Nanobody mutations at the surface of an Acidovorax globin

An aspartate at the end of one helix marks this site on the target, a globin from an unclassified Acidovorax. Around it lie nonpolar helical surfaces and several loops. All structures and binding effects here are model predictions, and experiments might show otherwise.

Target sequence: MPGGPVAAGLRGPAPAGLYQALGEQEGIARLMDDLVERAVKDPRIGPIFQESFKQTKPQALKDSLTAQICLLAGGPCEYDGVDMQSAHMNMKIDKSHFNALVELLQDAMDARRIPFTQQNRLLALLAPMHRDIITVR

Starting nanobody: QVQLQESGGGLVQAGGSLRLSCAASGSNVRGSMMGWYRQAPGKQREFVAISLLDRTAYAGSVKGRFTISRDNAKNTVYLQMNSLEPEDTAVYYCNVNPLFGDYWGQGTQVTVSA

Predicted starting complex, target first:
């Protein structure tokens, strides 16, 4: 059993202060809302999101993104009781789409007044994931 | 695309143990969230455990009894289930979630008898 004050279900080391700097679970959820809204409207990546949302509820993607960011940031996030009925989202993300998503995430974090140093901490945690995010070369 | 193959389910008496495996093919999943969900008859699918990089989280009902682990060299995630109870009876599904994707296995039945 973990010996820290982290909520039930979380294990492993947490980045100090990042979860709080992102606004905790509610703030992270709002950040993901903003990111998805920006992505849908962006001409570089919007068509991929719009096509996926014909088969997937946008809230399912937002919930999944929130859970992933929250786990990375070391948050005591709610995983119990969430109906994670995922529609089958098979987005084909290439390198240019990924670069656009990073820009949109940075824009969303700026709009929510997240300090630049904390933005960089989050981006650094996401960097190892980029090879698995990019599915088309 | 990612394809998932679960194994390790079966029938076990209460108090027993099982180890589920989920091998991924078609893409490297090292940076993807991987996890286990379960669905009992007549109930909605529920979260069991997730792993992303070196972070993990568990449902409250399984914490301390179940352990998720991964072997990135084998592109495989595991669920070690100890101290099994009849209410753990369900179809267990492996899930791989690269940030903008969502892949599910076919499920493996776990039945825990009294």
């Amino acid at each position: 059993m973990p010996g820290g004050p982290v909520a039930a279900g979380l294990r492993g080391p947490a980045p100090a202060g990042l979860y709080q700097a992102l606004g905790e679970q509610e703030g992270i959820a709002r950040l993901m809302d903003d990111l998805v809204e920006r992505a849908v409207k962006d001409p570089r990546i919007g068509p991929i999101f719009q096509e996926s949302f014909k088969q997937t509820k946008p809230q399912a993607l937002k919930d999944s993104l929130t859970a992933q960011i929250c786990l990375l940031a070391g948050g005591p996030c709610e995983y119990d009781g969430v109906d994670m009925q995922s529609a089958h989202m098979n987005m084909k993300i290439d390198k240019s789409h990924f670069n656009a998503l990073v820009e949109l995430l940075q824009d969303a974090m700026d709009a929510r007044r997240i300090p630049f140093t904390q933005q960089n901490r989050l981006l650094a945690l996401l960097a190892p994931m980029h090879r698995d995010i990019i599915t088309v070369r | 695309q990612v394809q998932l193959q679960e194994s390790g389910g079966g029938l076990v008496q209460a108090g027993g143990s099982l180890r589920l495996s989920c091998a991924a093919s078609g893409s490297n999943v090292r940076g993807s969230m991987m996890g286990w969900y379960r669905q009992a008859p007549g109930k909605q699918r529920e979260f069991v455990a997730i792993s992303l990089l070196d972070r993990t989280a568990y449902a409250g009902s399984v914490k301390g009894r179940f352990t998720i682990s991964r072997d990135n060299a084998k592109n495989t995630v595991y669920l070690q289930m100890n101290s099994l109870e009849p209410e753990d009876t369900a179809v267990y599904y492996c899930n791989v979630n690269p940030l903008f994707g969502d892949y599910w296995g076919q499920g493996t039945q776990v039945t825990v008898s009294a």

Numbering is sequential along each chain, with no antibody scheme applied. Initially, the binder's CDR1 backbone hydrogen-bonds to that aspartate, Asp132, while CDR2 covers target Leu71, Leu72 and Tyr79, and CDR3 reaches toward target Leu61 and Leu65. Each trial mutates the reference, meaning the best design so far.

Trial 1. R30W+R55S+Y103H is expected to reduce affinity greatly. In the reference, binder Arg55 in CDR2 hydrogen-bonds to the target's Pro13 backbone and lies against Leu71, a reach serine probably lacks. Binder Arg30 sits near the like-charged target Arg131, but any benefit from removing that charge is hidden. The variant has no reliable pose.

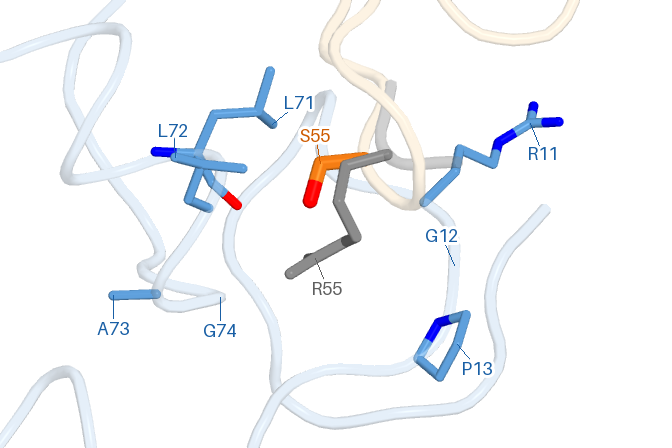
R55S overlaid on the reference pose near target Pro13 and Leu71, with the old side chain gray, the new one orange and target residues blue. Each close-up shows one of several predicted models, with close polar atoms joined by dashes; the discussion ignores those that don't recur across predictions.

Trial 2. L52I+R55Q is predicted to be strongly deleterious. Binder Leu52 rests against target Gln68, Leu72 and Met129, where isoleucine's earlier branching may fit poorly, and glutamine shortens and neutralizes position 55. The new contacts are uncertain.

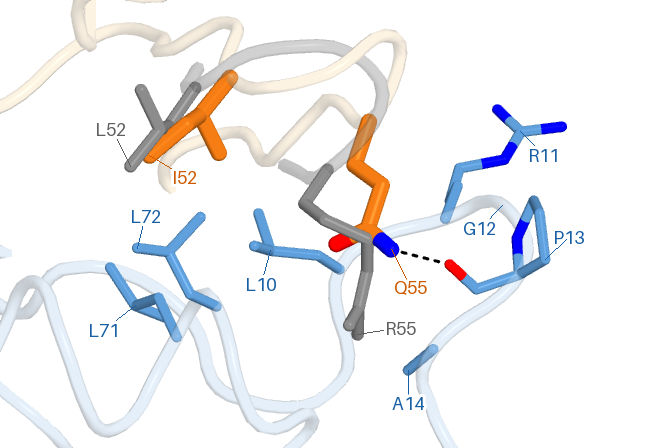
L52I and R55Q beside target Pro13, Leu71 and Leu72.

Trial 3. For S32N+R55S+F100Y, a large reduction in affinity is expected. Binder Phe100 in CDR3 occupies a pocket of target Phe49, Leu61, Leu65, Met91, Leu101 and Ile133, which may offer a hydroxyl no partner. The variant cannot be placed reliably, and the changes to binder Arg55 and to Ser32, whose backbone bonds to target Asp132, may also contribute.

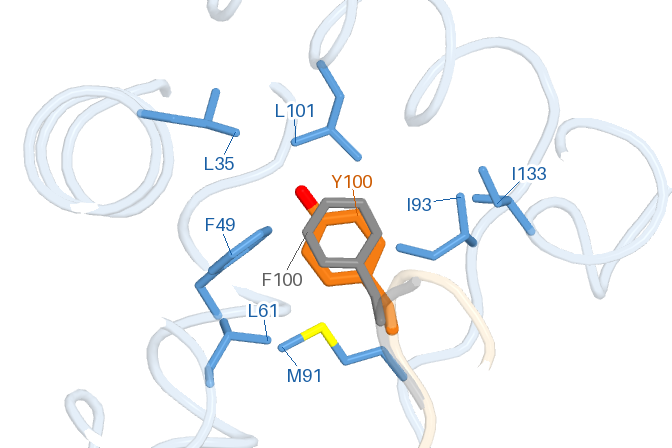
F100Y overlaid on the reference pose among target Phe49, Leu61 and Leu101.

Trial 4. L99F+F100Y is predicted to be deleterious. Binder Leu99 fits against target Leu65, Gln68 and Ile133. Enlarging both CDR3 residues may crowd this nonpolar region, although no dependable pose confirms it.

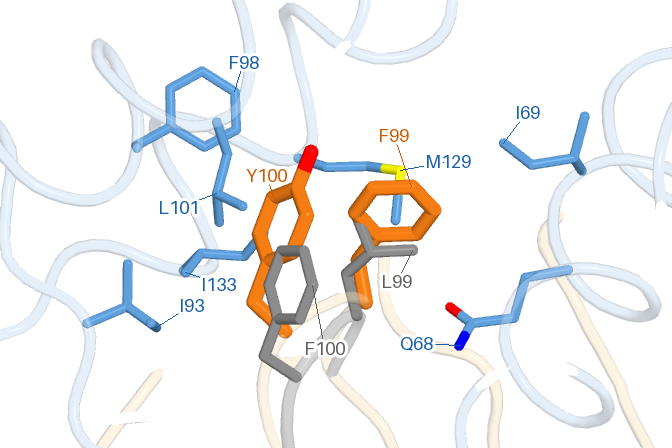
L99F and F100Y near target Gln68, Phe98 and Ile133.

Trial 5. G31W+L52S+L53F is expected to reduce affinity sharply. Tryptophan may distort the CDR1 backbone bonded to target Asp132, while serine gives up the nonpolar surface of binder Leu52. Binder Leu53 only grazes target Leu72, Leu125 and Pro128, and its replacement's position is unresolved.

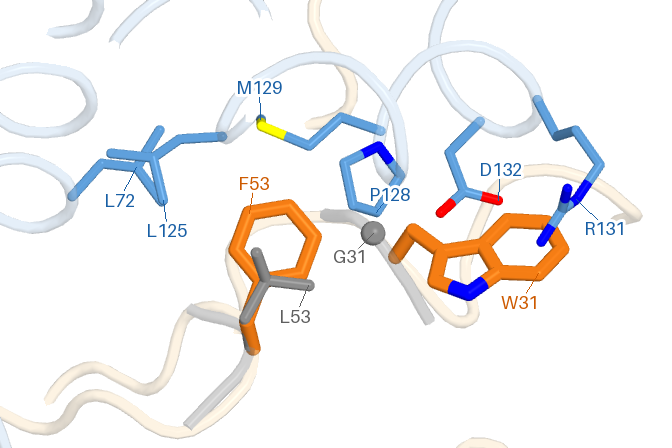
G31W and L53F overlaid on the reference pose near target Leu125, Pro128 and Asp132.

Trial 6. A strongly deleterious effect is predicted for I50V+L52F. Binder Ile50 in CDR2 contacts target Leu71 and Tyr79. Shrinking it while enlarging position 52 stays hydrophobic but may spoil the fit; no convincing pose emerges.

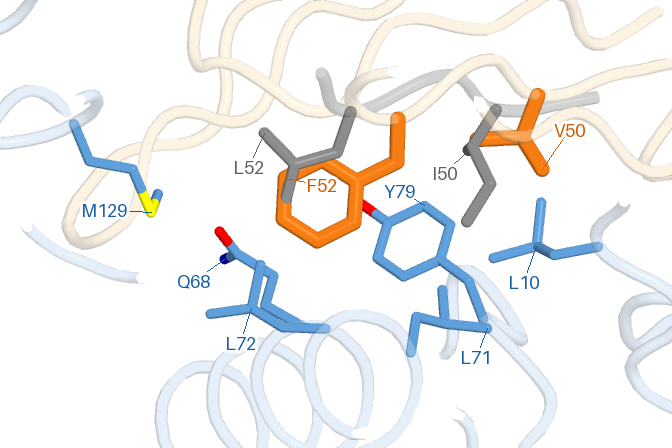
I50V and L52F near target Leu71, Leu72 and Tyr79.

Trial 7. P98A+Y103R is predicted to be neutral. Both CDR3 positions go from marginal contact to engaging target Asp132, with binder Arg103 forming a salt bridge. The pose shifts, however: binder Gly31 loses its bond to Asp132, and Met33 and Leu52 leave target Gln68. Gains and losses plausibly cancel, and the reference stays.

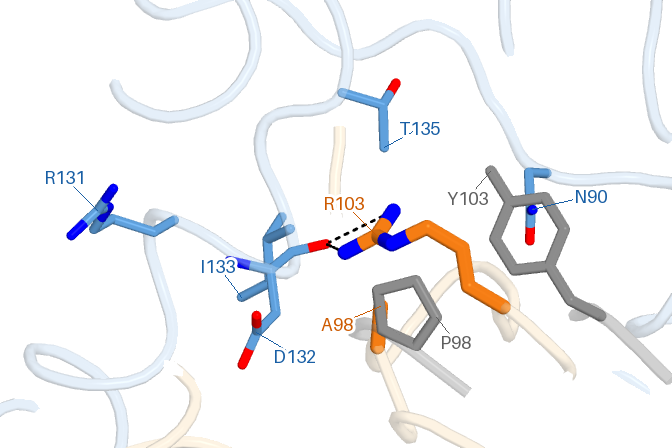
P98A and Y103R beside target Arg131, Asp132 and Ile133.

Trial 8. L52I+R55K+A59S is expected to reduce affinity. Lysine retains the charge of binder Arg55 but lacks its broad hydrogen-bonding head, and binder Ala59 has no steady target contact to lose. The variant's placement is uncertain.

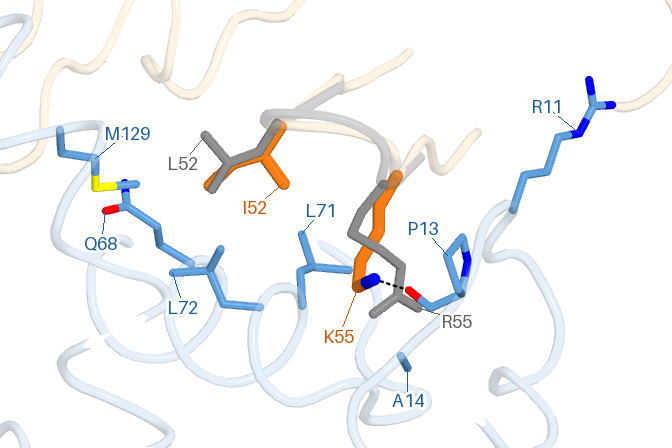
L52I and R55K near target Pro13, Gln68 and Leu72.

Trial 9. S32G+R55K is predicted to be deleterious, with no trustworthy pose. Glycine could loosen the CDR1 backbone at target Asp132, and lysine may reproduce arginine's contact with target Pro13 poorly.

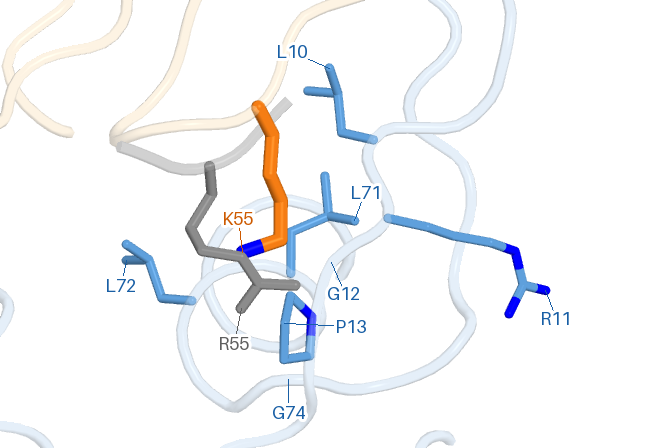
R55K beside target Gly12, Pro13 and Leu71.

Trial 10. With D54E+N97H+G101P, affinity is expected to fall steeply. Binder Asn97 hydrogen-bonds to target Ser64 and Gln68, an arrangement a histidine ring may not match. Binder Asp54 and Gly101 make little contact, but proline could constrain CDR3 next to Phe100. No firm pose distinguishes these explanations.

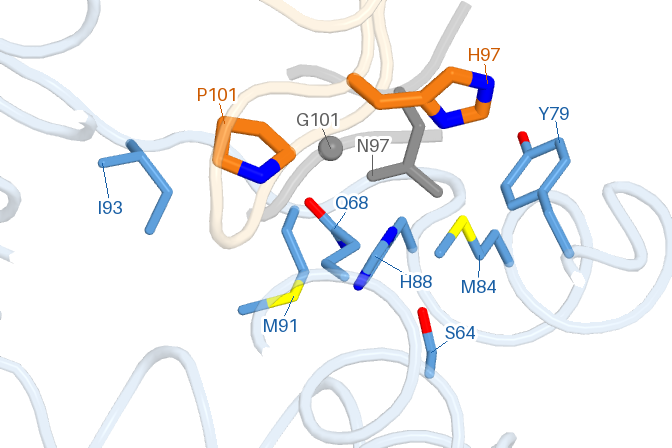
N97H and G101P near target Ser64, Gln68 and Met91.

Trial 11. R55T+N97D is predicted to be highly deleterious. Threonine is probably too short to reach target Pro13, and aspartate replaces a hydrogen-bond donor with a negative charge beside target Ser64 and Gln68. The resulting contacts are undetermined.

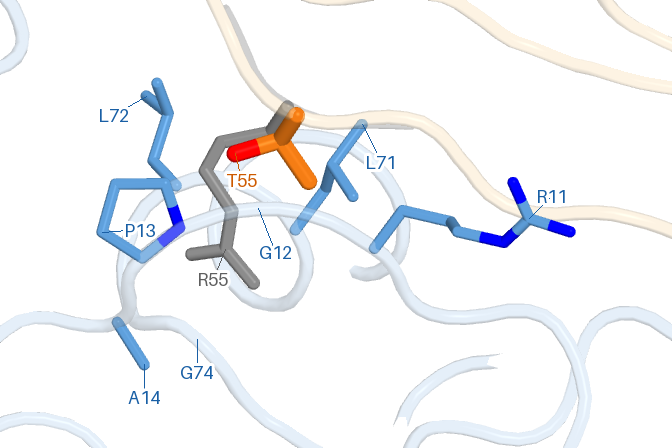
R55T overlaid on the reference pose near target Pro13, Ala14 and Leu71.

Trial 12. L52I+R55K is expected to reduce affinity, again without a reliable pose. The result resembles trial 8, so A59S seems to matter little. The loss is smaller than with glutamine in trial 2, suggesting that length or positive charge helps at binder position 55.

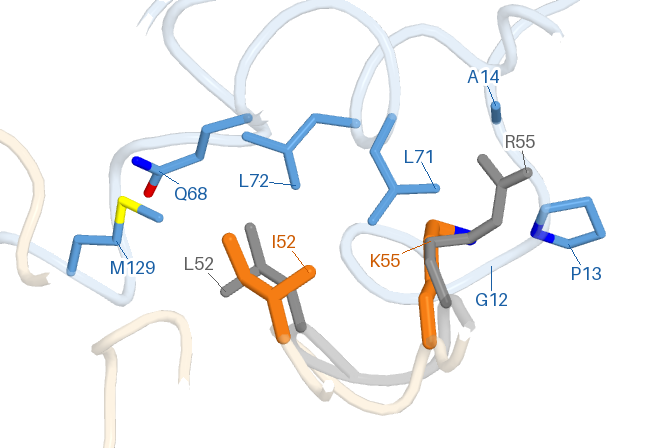
L52I and R55K beside target Ala14, Leu71 and Met129.

Trial 13. G31D+R55N+L99E is predicted to be severely deleterious. It shortens binder position 55 and introduces acids near target Asp132 and the nonpolar Leu65 and Ile133. Repulsion and charge burial are plausible costs, though the pose is unresolved.

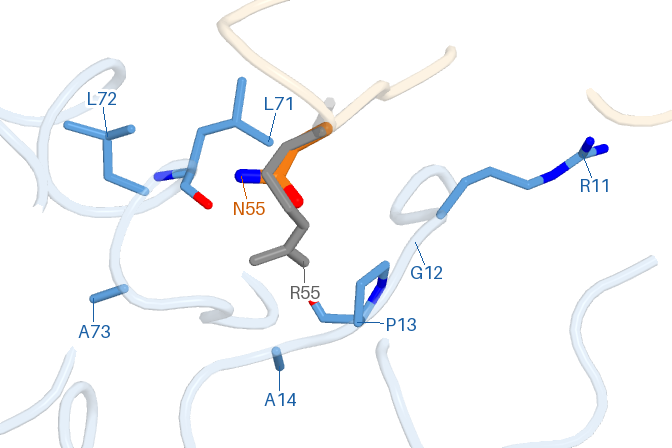
R55N overlaid on the reference pose near target Pro13, Leu71 and Leu72.

Trial 14. I50M+G101N is expected to enhance affinity greatly. Where binder Gly101 only brushed target Met89, Asn101 lies against target Lys92 and Ile93 and hydrogen-bonds to their backbone; its amide appears well suited to this loop. Binder Met50 keeps target Tyr79 but loses Leu71. As the pose shifts, binder Met33 meets both, while Gly31 releases target Asp132. Neither mutation is tested alone, and both enter the new reference.

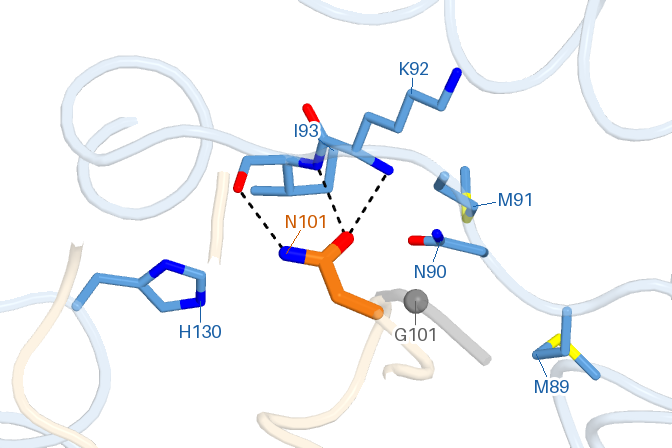
G101N beside target Met91, Lys92 and Ile93.

Trial 15. A57Q+N95W+P98A is predicted to be beneficial. Binder position 57 trades contact with target Leu10 for Leu71 and Glu78, and the longer glutamine hydrogen-bonds to the target backbone at Cys77 and Tyr79. Binder Asn95 hardly reached the target, whereas Trp95 lies against its Tyr79 and His88 rings. Binder position 98 moves from target His130 to Met129 and Ile133, and another pose shift brings CDR1 against Asp132 and Ile133. The gain belongs to the combination, which is carried forward.

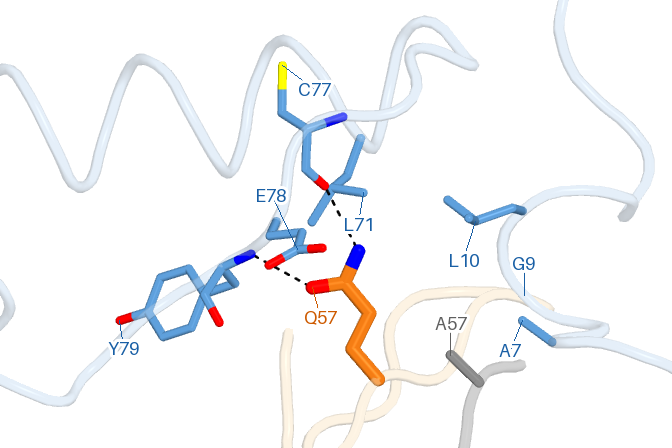
A57Q beside target Leu71, Cys77, Glu78 and Tyr79.

The best design overall is I50M+A57Q+N95W+P98A+G101N. It is expected to bind far better than the start, with moderate confidence in the modelled interface.

Final nanobody: QVQLQESGGGLVQAGGSLRLSCAASGSNVRGSMMGWYRQAPGKQREFVAMSLLDRTQYAGSVKGRFTISRDNAKNTVYLQMNSLEPEDTAVYYCWVNALFNDYWGQGTQVTVSA

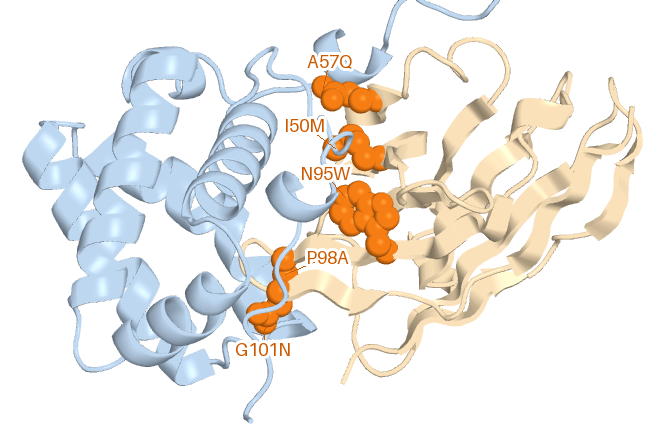
The final complex, with the target pale blue, the binder pale orange and side chains that differ from the start as orange spheres.

The predictions favor a hydrophobic center, with binder Leu99 and Phe100 filling the region around target Leu65 and Leu101, and binder Leu52 covering target Leu71 and Leu72. Around it, they favor side chains that bond to the target's loop backbone: binder Asn101 at Lys92 and Ile93, Gln57 at Cys77 and Tyr79, and Arg55, which ends up bonded to Leu71 and Gly75. Binder Asn97 supplies an amide for target Gln68, Trp95 an aromatic face for target Tyr79 and His88, and Asp102 a hydrogen bond to that histidine.

The predictions disfavor combinations that replace binder Arg55, reshape Leu52, alter Asn97, put charge or extra bulk at 99, or add a hydroxyl at 100, although none of these changes is tested singly. The favored designs keep those side chains and add contacts from positions that previously made few.